# Shaping a minibinder against a Chitinimonas lipoprotein

Let's begin with an aspartate. It sits in a loop of our target, a lipoprotein from Chitinimonas, where lysine, serine and leucine side chains of an 87-residue minibinder converge on it.

Here is the target, possibly one domain of the full protein: MKAAALIMMTLALTLAACGRDGSSYMNAKGAQRPEPVPEEKDADWRLYGQTPEFETKVSWASIGHKDRFGPPEYVYVWVWRKFAKDQEPPKGREYRNEFTRFALDCAKGSMASIAIERQDHEGERVKRSDVPGYQWEFDAVAKQTYMQDFFDQVCKIAREKAAVEGKDG

And here is the starting binder: MLSLEKLYEVAKKLAKERGEKIAKYTIQLEYKGEPPKNVVYFYLDKGLKIKIRPVKDDDGEPLYIVSFLDSKGNLLEKEIYSEEELL

In silico complex, binder last:
């Protein structure tokens, strides 16, 4: 069982062991890293809407089928709600910024909120929470609403990005 | 996990912020798997519904998924709150 036998065992064990040792794709919760909120320089935050209480921006760069562990059939997107004033929860620290990640089932017309991160006015994380995939709750999007408009636009952008990537690929 | 009484207080605050009052609520009898709490639907006097689903995040901490629904049960708005952010 020297170099040649080890190489053959390694190749056979590597095929099976690479499947097993590829555990980064089958990570336990403790080994998984949550999807980060896109940094300003990478996010391409675009204004989507505004009220006196907050503005809403959508990360154009984040729109797509890529998720480290979620199903590739969904479209993922980060949305930034920036409040005009600090929000003061009953417990915990005040925050000014709320980043929500959504999973969109563009085929069925439904969506789920899958992560939230709140930051203070200086951009420091106050709290990050991620919903495990088996607990994602998809609700059908109401017709003739801003939510349908948001949903339709994001799904369209994802299709257009996928078409461009396929031409370049 | 928040009690039903505290979830009612949360929903009352959320309803008031939208200019409505709670008319009634129901508790979903069926759920999948072994959730910590059942989903509660709060029916508001002008037709809005507030659906609150308690879940656990990846760290095992309580989260509350809040869906604002129209009278037909379709999604108008969706929020996630930690327990610290409620009441």
């Amino acid at each position: 069982m020297k170099a040649a036998a080890l190489i053959m065992m390694t190749l056979a064990l590597t095929l099976a062991a690479c499947g097993r040792d590829g555990s980064s794709y089958m990570n336990a919760k403790g080994a998984q890293r949550p999807e980060p909120v896109p940094e300003e320089k990478d996010a391409d935050w675009r204004l989507y809407g505004q009220t006196p209480e907050f503005e809403t921006k959508v990360s154009w760069a984040s729109i797509g089928h890529k998720d480290r562990f979620g199903p590739p059939e969904y479209v993922y997107v980060w949305v930034w709600r920036k409040f005009a004033k600090d929000q003061e929860p009953p417990k915990g620290r005040e925050y000014r910024n709320e980043f929500t990640r959504f999973a969109l089932d563009c085929a069925k017309g439904s969506m789920a909120s899958i992560a939230i991160e709140r930051q203070d006015h200086e951009g420091e994380r106050v709290k990050r929470s991620d919903v495990p995939g088996y607990q994602w709750e998809f609700d059908a999007v109401a017709k003739q609403t801003y939510m349908q408009d948001f949903f339709d636009q994001v799904c369209k952008i994802a299709r257009e990005k996928a078409a461009v990537e396929g031409k370049d690929g | 996990m928040l009690s039903l009484e505290k979830l009612y207080e949360v929903a009352k605050k959320l309803a008031k912020e939208r200019g409505e009052k709670i008319a009634k609520y129901t508790i979903q009898l069926e759920y999948k798997g072994e959730p910590p709490k059942n989903v509660v639907y709060f029916y508001l006097d002008k037709g809005l519904k507030i659906k609150i689903r308690p879940v656990k995040d990846d760290d095992g901490e309580p989260l509350y998924i809040v869906s604002f629904l129209d009278s037909k049960g379709n999604l108008l708005e969706k929020e996630i709150y930690s327990e610290e952010e409620l009441l």

That aspartate is the target's Asp139. Every structure and binding outcome here is computed, and none is measured. Each variant mutates the best binder so far, which I'll call the working design, and is compared with it.

## Val55 to Trp, Glu77 to Ala, Ile80 to Val and Glu84 to Met

These four mutations together give a worse predicted binder. Beforehand, Val55 rests against the target's Gln135, Ile80 against its Ser113, Ala115 and Ile116, and Glu84 against its Lys91, while Glu77 hardly reaches it. Afterwards the binder cannot be placed reliably, so we can't blame any one mutation. We keep the starting design.

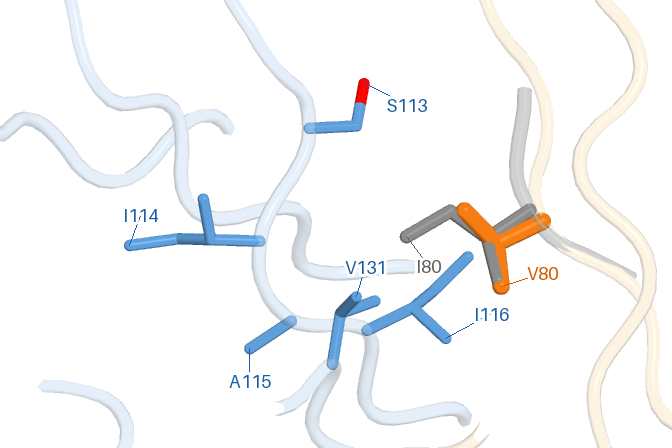
Ile80 to Val, overlaid on the earlier pose near target Ser113, Ala115 and Ile116, with the old side chain gray, the new orange and target residues blue. Dashes in these pictures mark polar contacts in a single prediction; some don't hold up in repeat predictions, and the text doesn't count them.

## Asp58 to Ser

Introducing Asp58 to Ser is predicted to raise binding greatly. This binder loop pairs backbone to backbone with the target's Asp130, which brings negative side chains close together. Serine preserves the pairing and adds a hydrogen bond to that residue's backbone. Trading repulsion for a hydrogen bond probably explains the gain, and Ser58 enters the working design.

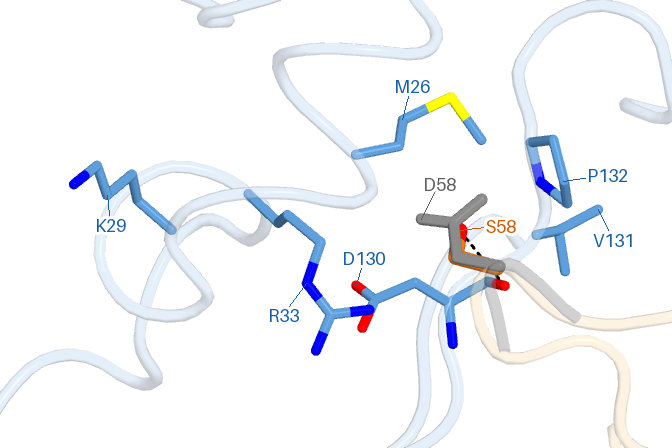
Asp58 to Ser, beside target Lys29, Asp130 and Val131.

## Glu84 to Tyr

Glu84 to Tyr produces roughly equivalent predicted binding. Either loop residue lies against the target's Lys91 and shares a backbone hydrogen bond with it. Tyrosine gives up a salt bridge to target Lys127, apparently at little net cost. Glu84 stays.

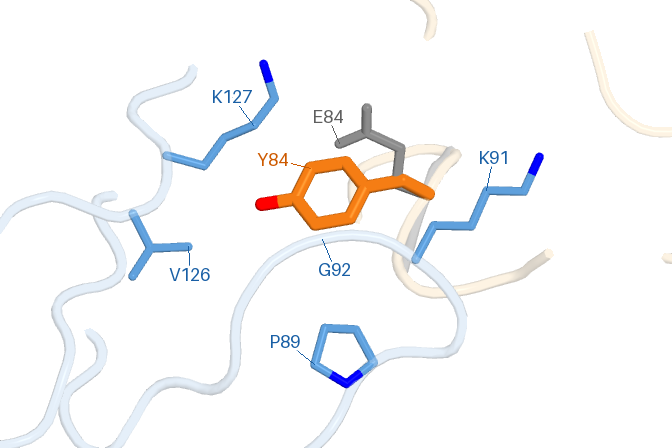
Glu84 to Tyr, near target Lys91 and Lys127.

## Lys56 to Val

For Lys56 to Val, computed affinity shows an improvement over the working design. Both residues, in the binder's third strand, make a backbone hydrogen bond to the target's Gln135, so the direct contact doesn't explain it. Valine's preference for strands may help, as may a new salt bridge between binder Glu61 and target Lys127. We carry Val56 forward.

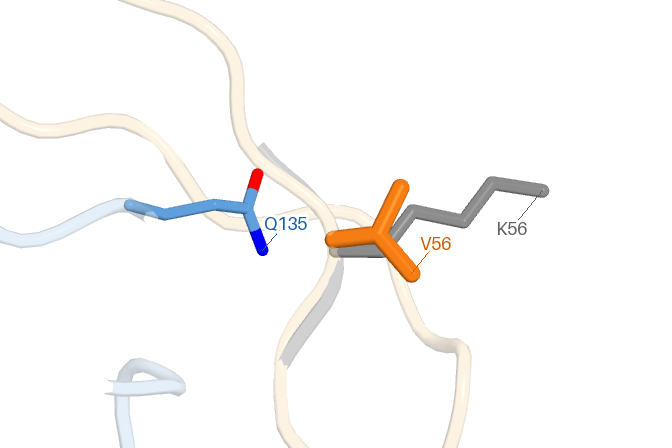
Lys56 to Val, beside target Gln135.

## Glu85 to Asp

For Glu85 to Asp, predicted binding persists essentially unchanged. The shorter acid still forms this loop's salt bridge with the target's Arg118, but no longer nestles against that arginine or target Pro89. Its charge may matter more than its length. We retain Glu85.

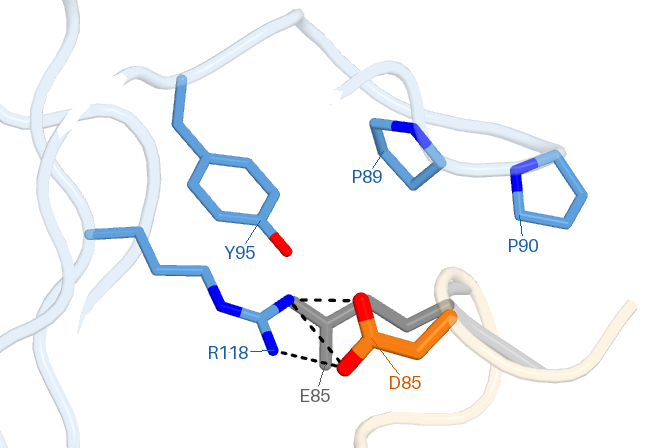
Glu85 to Asp, near target Pro89 and Arg118.

## Asn74 to Lys

With Asn74 to Lys, modelled affinity stays about where it was. Both residues, in the binder's fifth strand, lean on the target's Ala142, and the new charge finds no partner. The working design keeps Asn74.

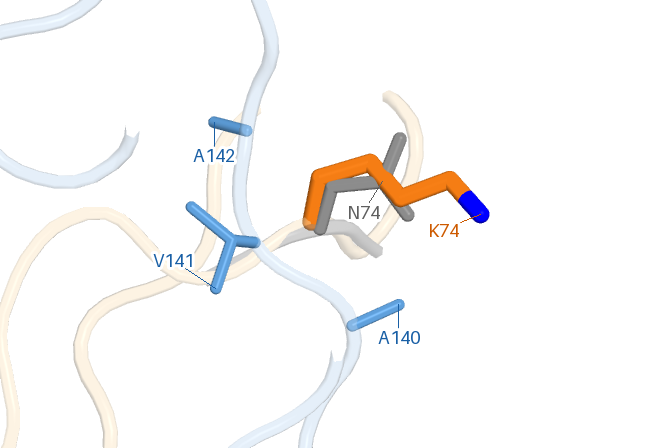
Asn74 to Lys, alongside target Ala140, Val141 and Ala142.

## Ile80 to Val

Ile80 to Val, on its own, brings no real change in predicted binding. The smaller fifth-strand residue lets go of the target's Ser113 and Ala115, but keeps contact with its Ile116 and a backbone hydrogen bond to its Arg118. So this mutation alone probably doesn't explain the earlier four-mutation loss. Ile80 remains.

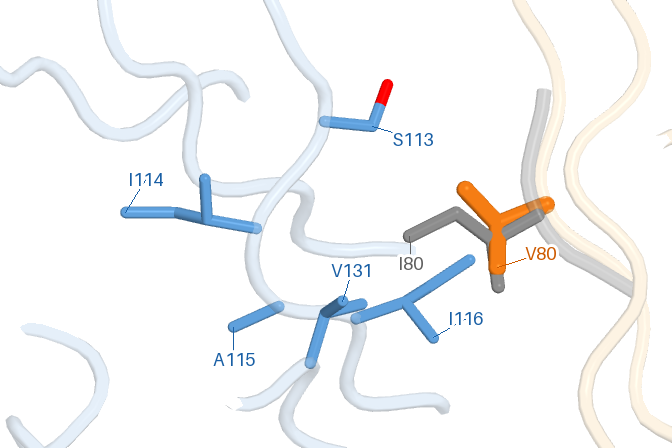
Ile80 to Val, facing target Ser113, Ala115 and Ile116.

## Glu79 to Trp

Introducing Glu79 to Trp is expected to lower binding. This fifth-strand glutamate forms a salt bridge with the target's Arg81, although it also sits near the target's negative Glu98. Tryptophan removes the repulsion and lies against the arginine, but that seems a poor exchange for the charge pair. We keep Glu79.

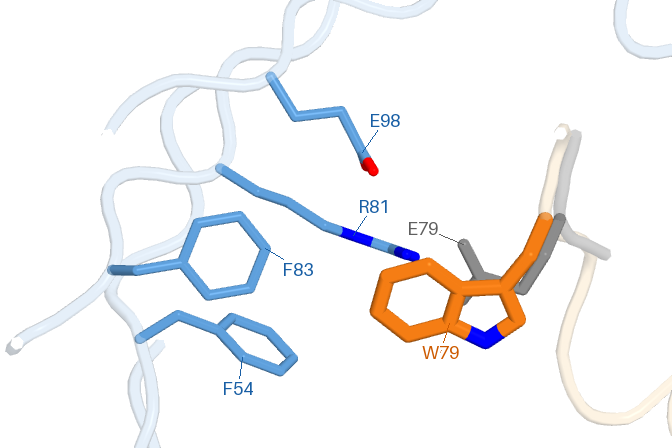
Glu79 to Trp, near target Arg81 and Glu98.

## Lys6 to Glu, Val56 to Lys, Ser58 to Asp and Leu76 to Ile

Compared with the working design, this set produces far looser predicted binding. Binder position 6, in a helix, has no lasting target contact, and position 76 only grazes the target either way. The other mutations undo our earlier gains and return a negative charge to the neighbourhood of target Asp130. Those reversals are the likely cause, though this variant can't separate their effects. We adopt none of the set.

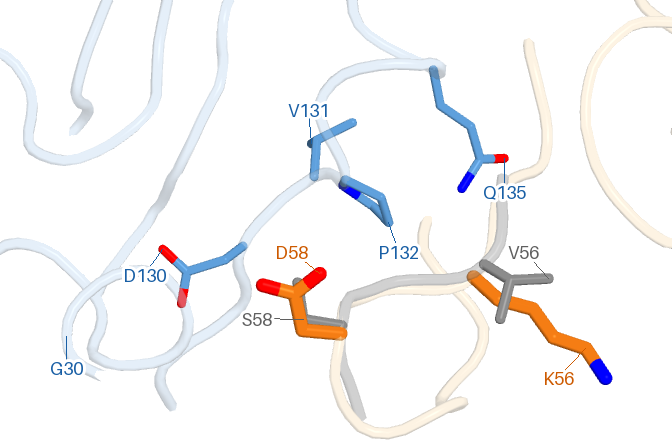
Ser58 to Asp and Val56 to Lys, near target Asp130 and Gln135.

## Leu63 to Phe

The affinity prediction for Leu63 to Phe is a decline. Leucine, in the fourth strand, touches the target's Ser129, and phenylalanine extends that to its Asp130 and Val131. But notice that binder Ser58 loses its hydrogen bonds to target Asp130. The ring seems to gain contact by displacing something more valuable, and Leu63 stays.

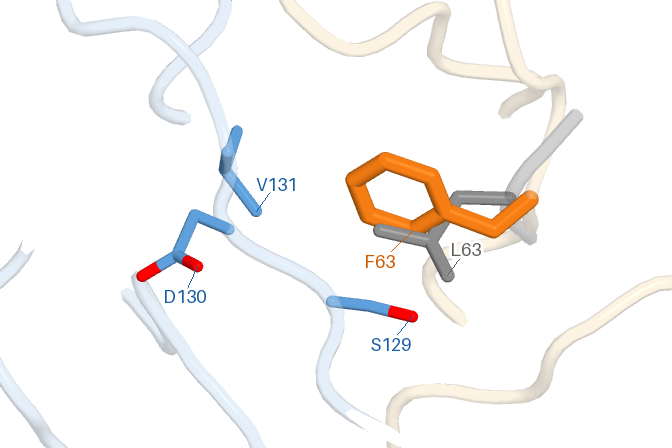
Leu63 to Phe, with the old binder overlaid on the new pose, near target Ser129, Asp130 and Val131.

## Leu76 to Phe

For Leu76 to Phe, modelled binding deteriorates. The fifth-strand leucine only brushes the target's Ala142, Thr145 and Met147, whereas phenylalanine settles against that threonine. Elsewhere, target Lys127 switches its salt bridge from binder Glu61 to Glu84. These contacts offer no clear reason for the loss. We retain Leu76.

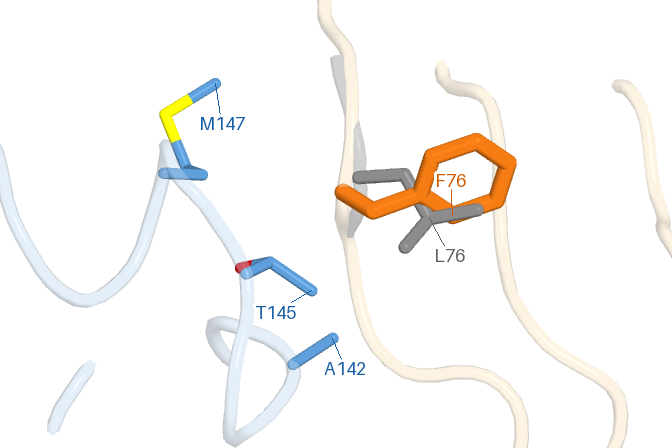
Leu76 to Phe, beside target Ala142, Thr145 and Met147.

## Ser67 to Leu

With Ser67 to Leu, predicted affinity falls sharply. We're back at the target's Asp139, which accepts a hydrogen bond from this fourth-strand serine. Leucine presses a greasy side chain against the aspartate instead, and binder Lys51 loses its salt bridge there. Covering a charge while removing its partners is probably costly. Ser67 stays.

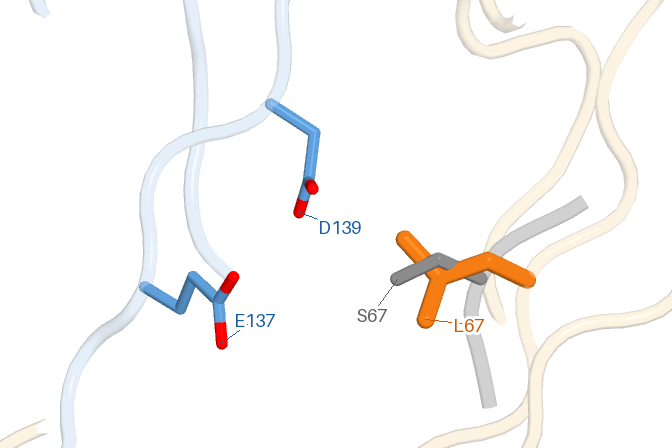
Ser67 to Leu, near target Glu137 and Asp139.

## Asn74 to Ile

Asn74 to Ile gives a far worse predicted binder. Isoleucine keeps the contact with target Ala142 and adds one with target Val141, so the local contacts don't explain the drop. Since lysine is tolerated here, the trouble may be a hydrophobic side chain that branches close to the backbone. We set this variant aside.

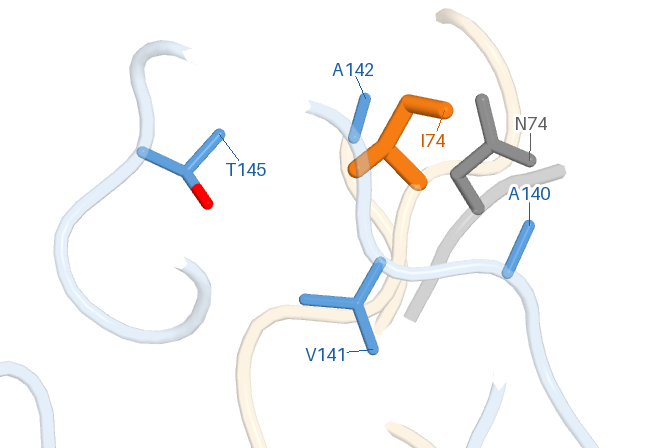
Asn74 to Ile, alongside target Val141 and Ala142.

## Glu34 to Ile, Val55 to Ile, Asn74 to Lys and Lys78 to Gln

Introducing these mutations together is predicted to raise binding. In the fifth strand, Lys78 forms salt bridges with the target's Glu137 and Asp139, whereas Gln78 hydrogen-bonds to that aspartate and to the side chain and backbone of target Ser113. In the third strand, Ile55 keeps valine's contact with target Gln135 and also reaches target Val131.

Lys74 still rests on target Ala142, loop position 34 loses a faint contact with target Tyr134, and binder Ser67 loses its hydrogen bond. Gln78 and Ile55 are plausible contributors, but neither is tested alone. All four mutations join the working design.

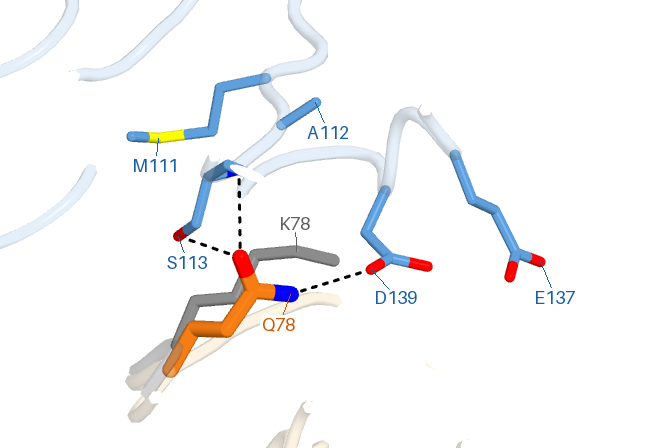
Lys78 to Gln, among target Ser113, Glu137 and Asp139.

## Glu85 to Asp, revisited

In this background, Glu85 to Asp produces about equivalent computed binding. Once again the salt bridge to target Arg118 survives, while the close fit against it and target Pro89 disappears. Glu85 remains.

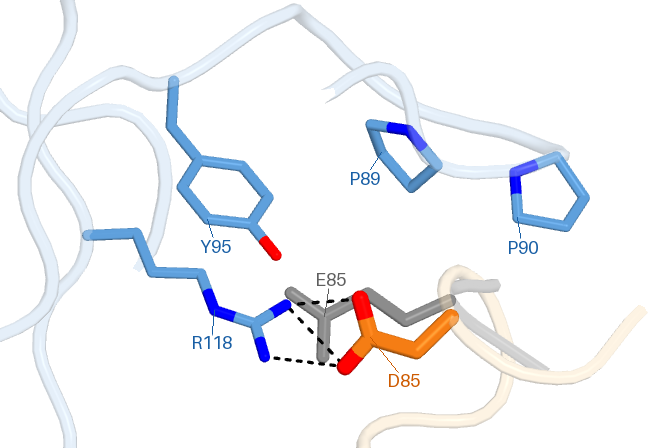
Glu85 to Asp, with target Pro89, Tyr95 and Arg118.

## Leu75 to Asn

The affinity prediction for Leu75 to Asn is a steep decline. This fifth-strand leucine lies against the target's Met111 and Asp139, while its backbone pairs with target Ala140 and Ala142. Asparagine keeps the pairing but loses the methionine, and the binder shifts position. I infer that the hydrophobic contact helps seat the strand. We keep Leu75.

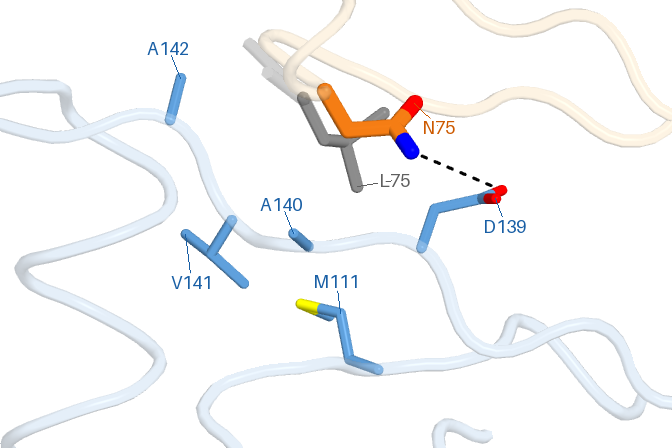
Leu75 to Asn, near target Met111, Asp139 and Ala142.

## What this target wants

The best design overall carries Glu34 to Ile, Val55 to Ile, Lys56 to Val, Asp58 to Ser, Asn74 to Lys and Lys78 to Gln. Its interface is modelled with confidence, and its predicted binding is far better than the starting design's.

Here is its sequence: MLSLEKLYEVAKKLAKERGEKIAKYTIQLEYKGIPPKNVVYFYLDKGLKIKIRPIVDSDGEPLYIVSFLDSKGKLLEQEIYSEEELL

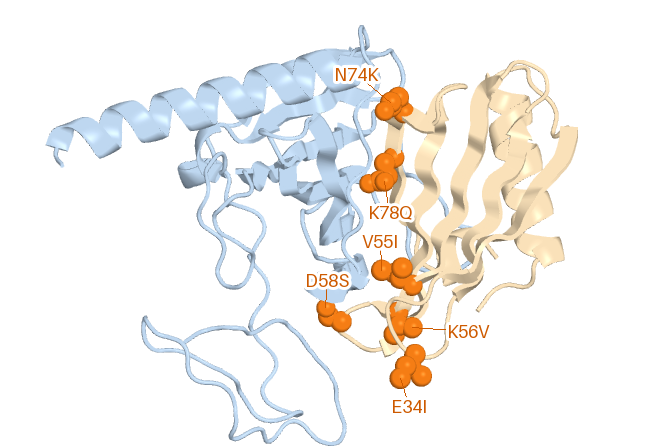
The whole final complex, with the target pale blue, the binder pale orange and side chains that differ from the start as orange spheres.

So what do the predictions favor? They favor backbone pairing at binder positions 58 and 75, supported by a small, neutral hydrogen-bond donor at 58 and a hydrophobic leucine at 75. They favor polar company for the target's acidic Glu137 and Asp139, supplied by binder Lys51, Arg53, Ser67 and Gln78. They prefer valine to lysine at 56 and an acid at 79, facing target Arg81. Either acid serves at 85, and either isoleucine or valine at 80. Ile55 and Gln78 have support only as part of a group.

They disfavor a negative charge at 58, leucine at 67, isoleucine at 74, polar asparagine at 75, and the aromatic rings tried at 63, 76 and 79. In these models, extra bulk is a poor trade when it costs the hydrogen bonds and charge pairs already in place.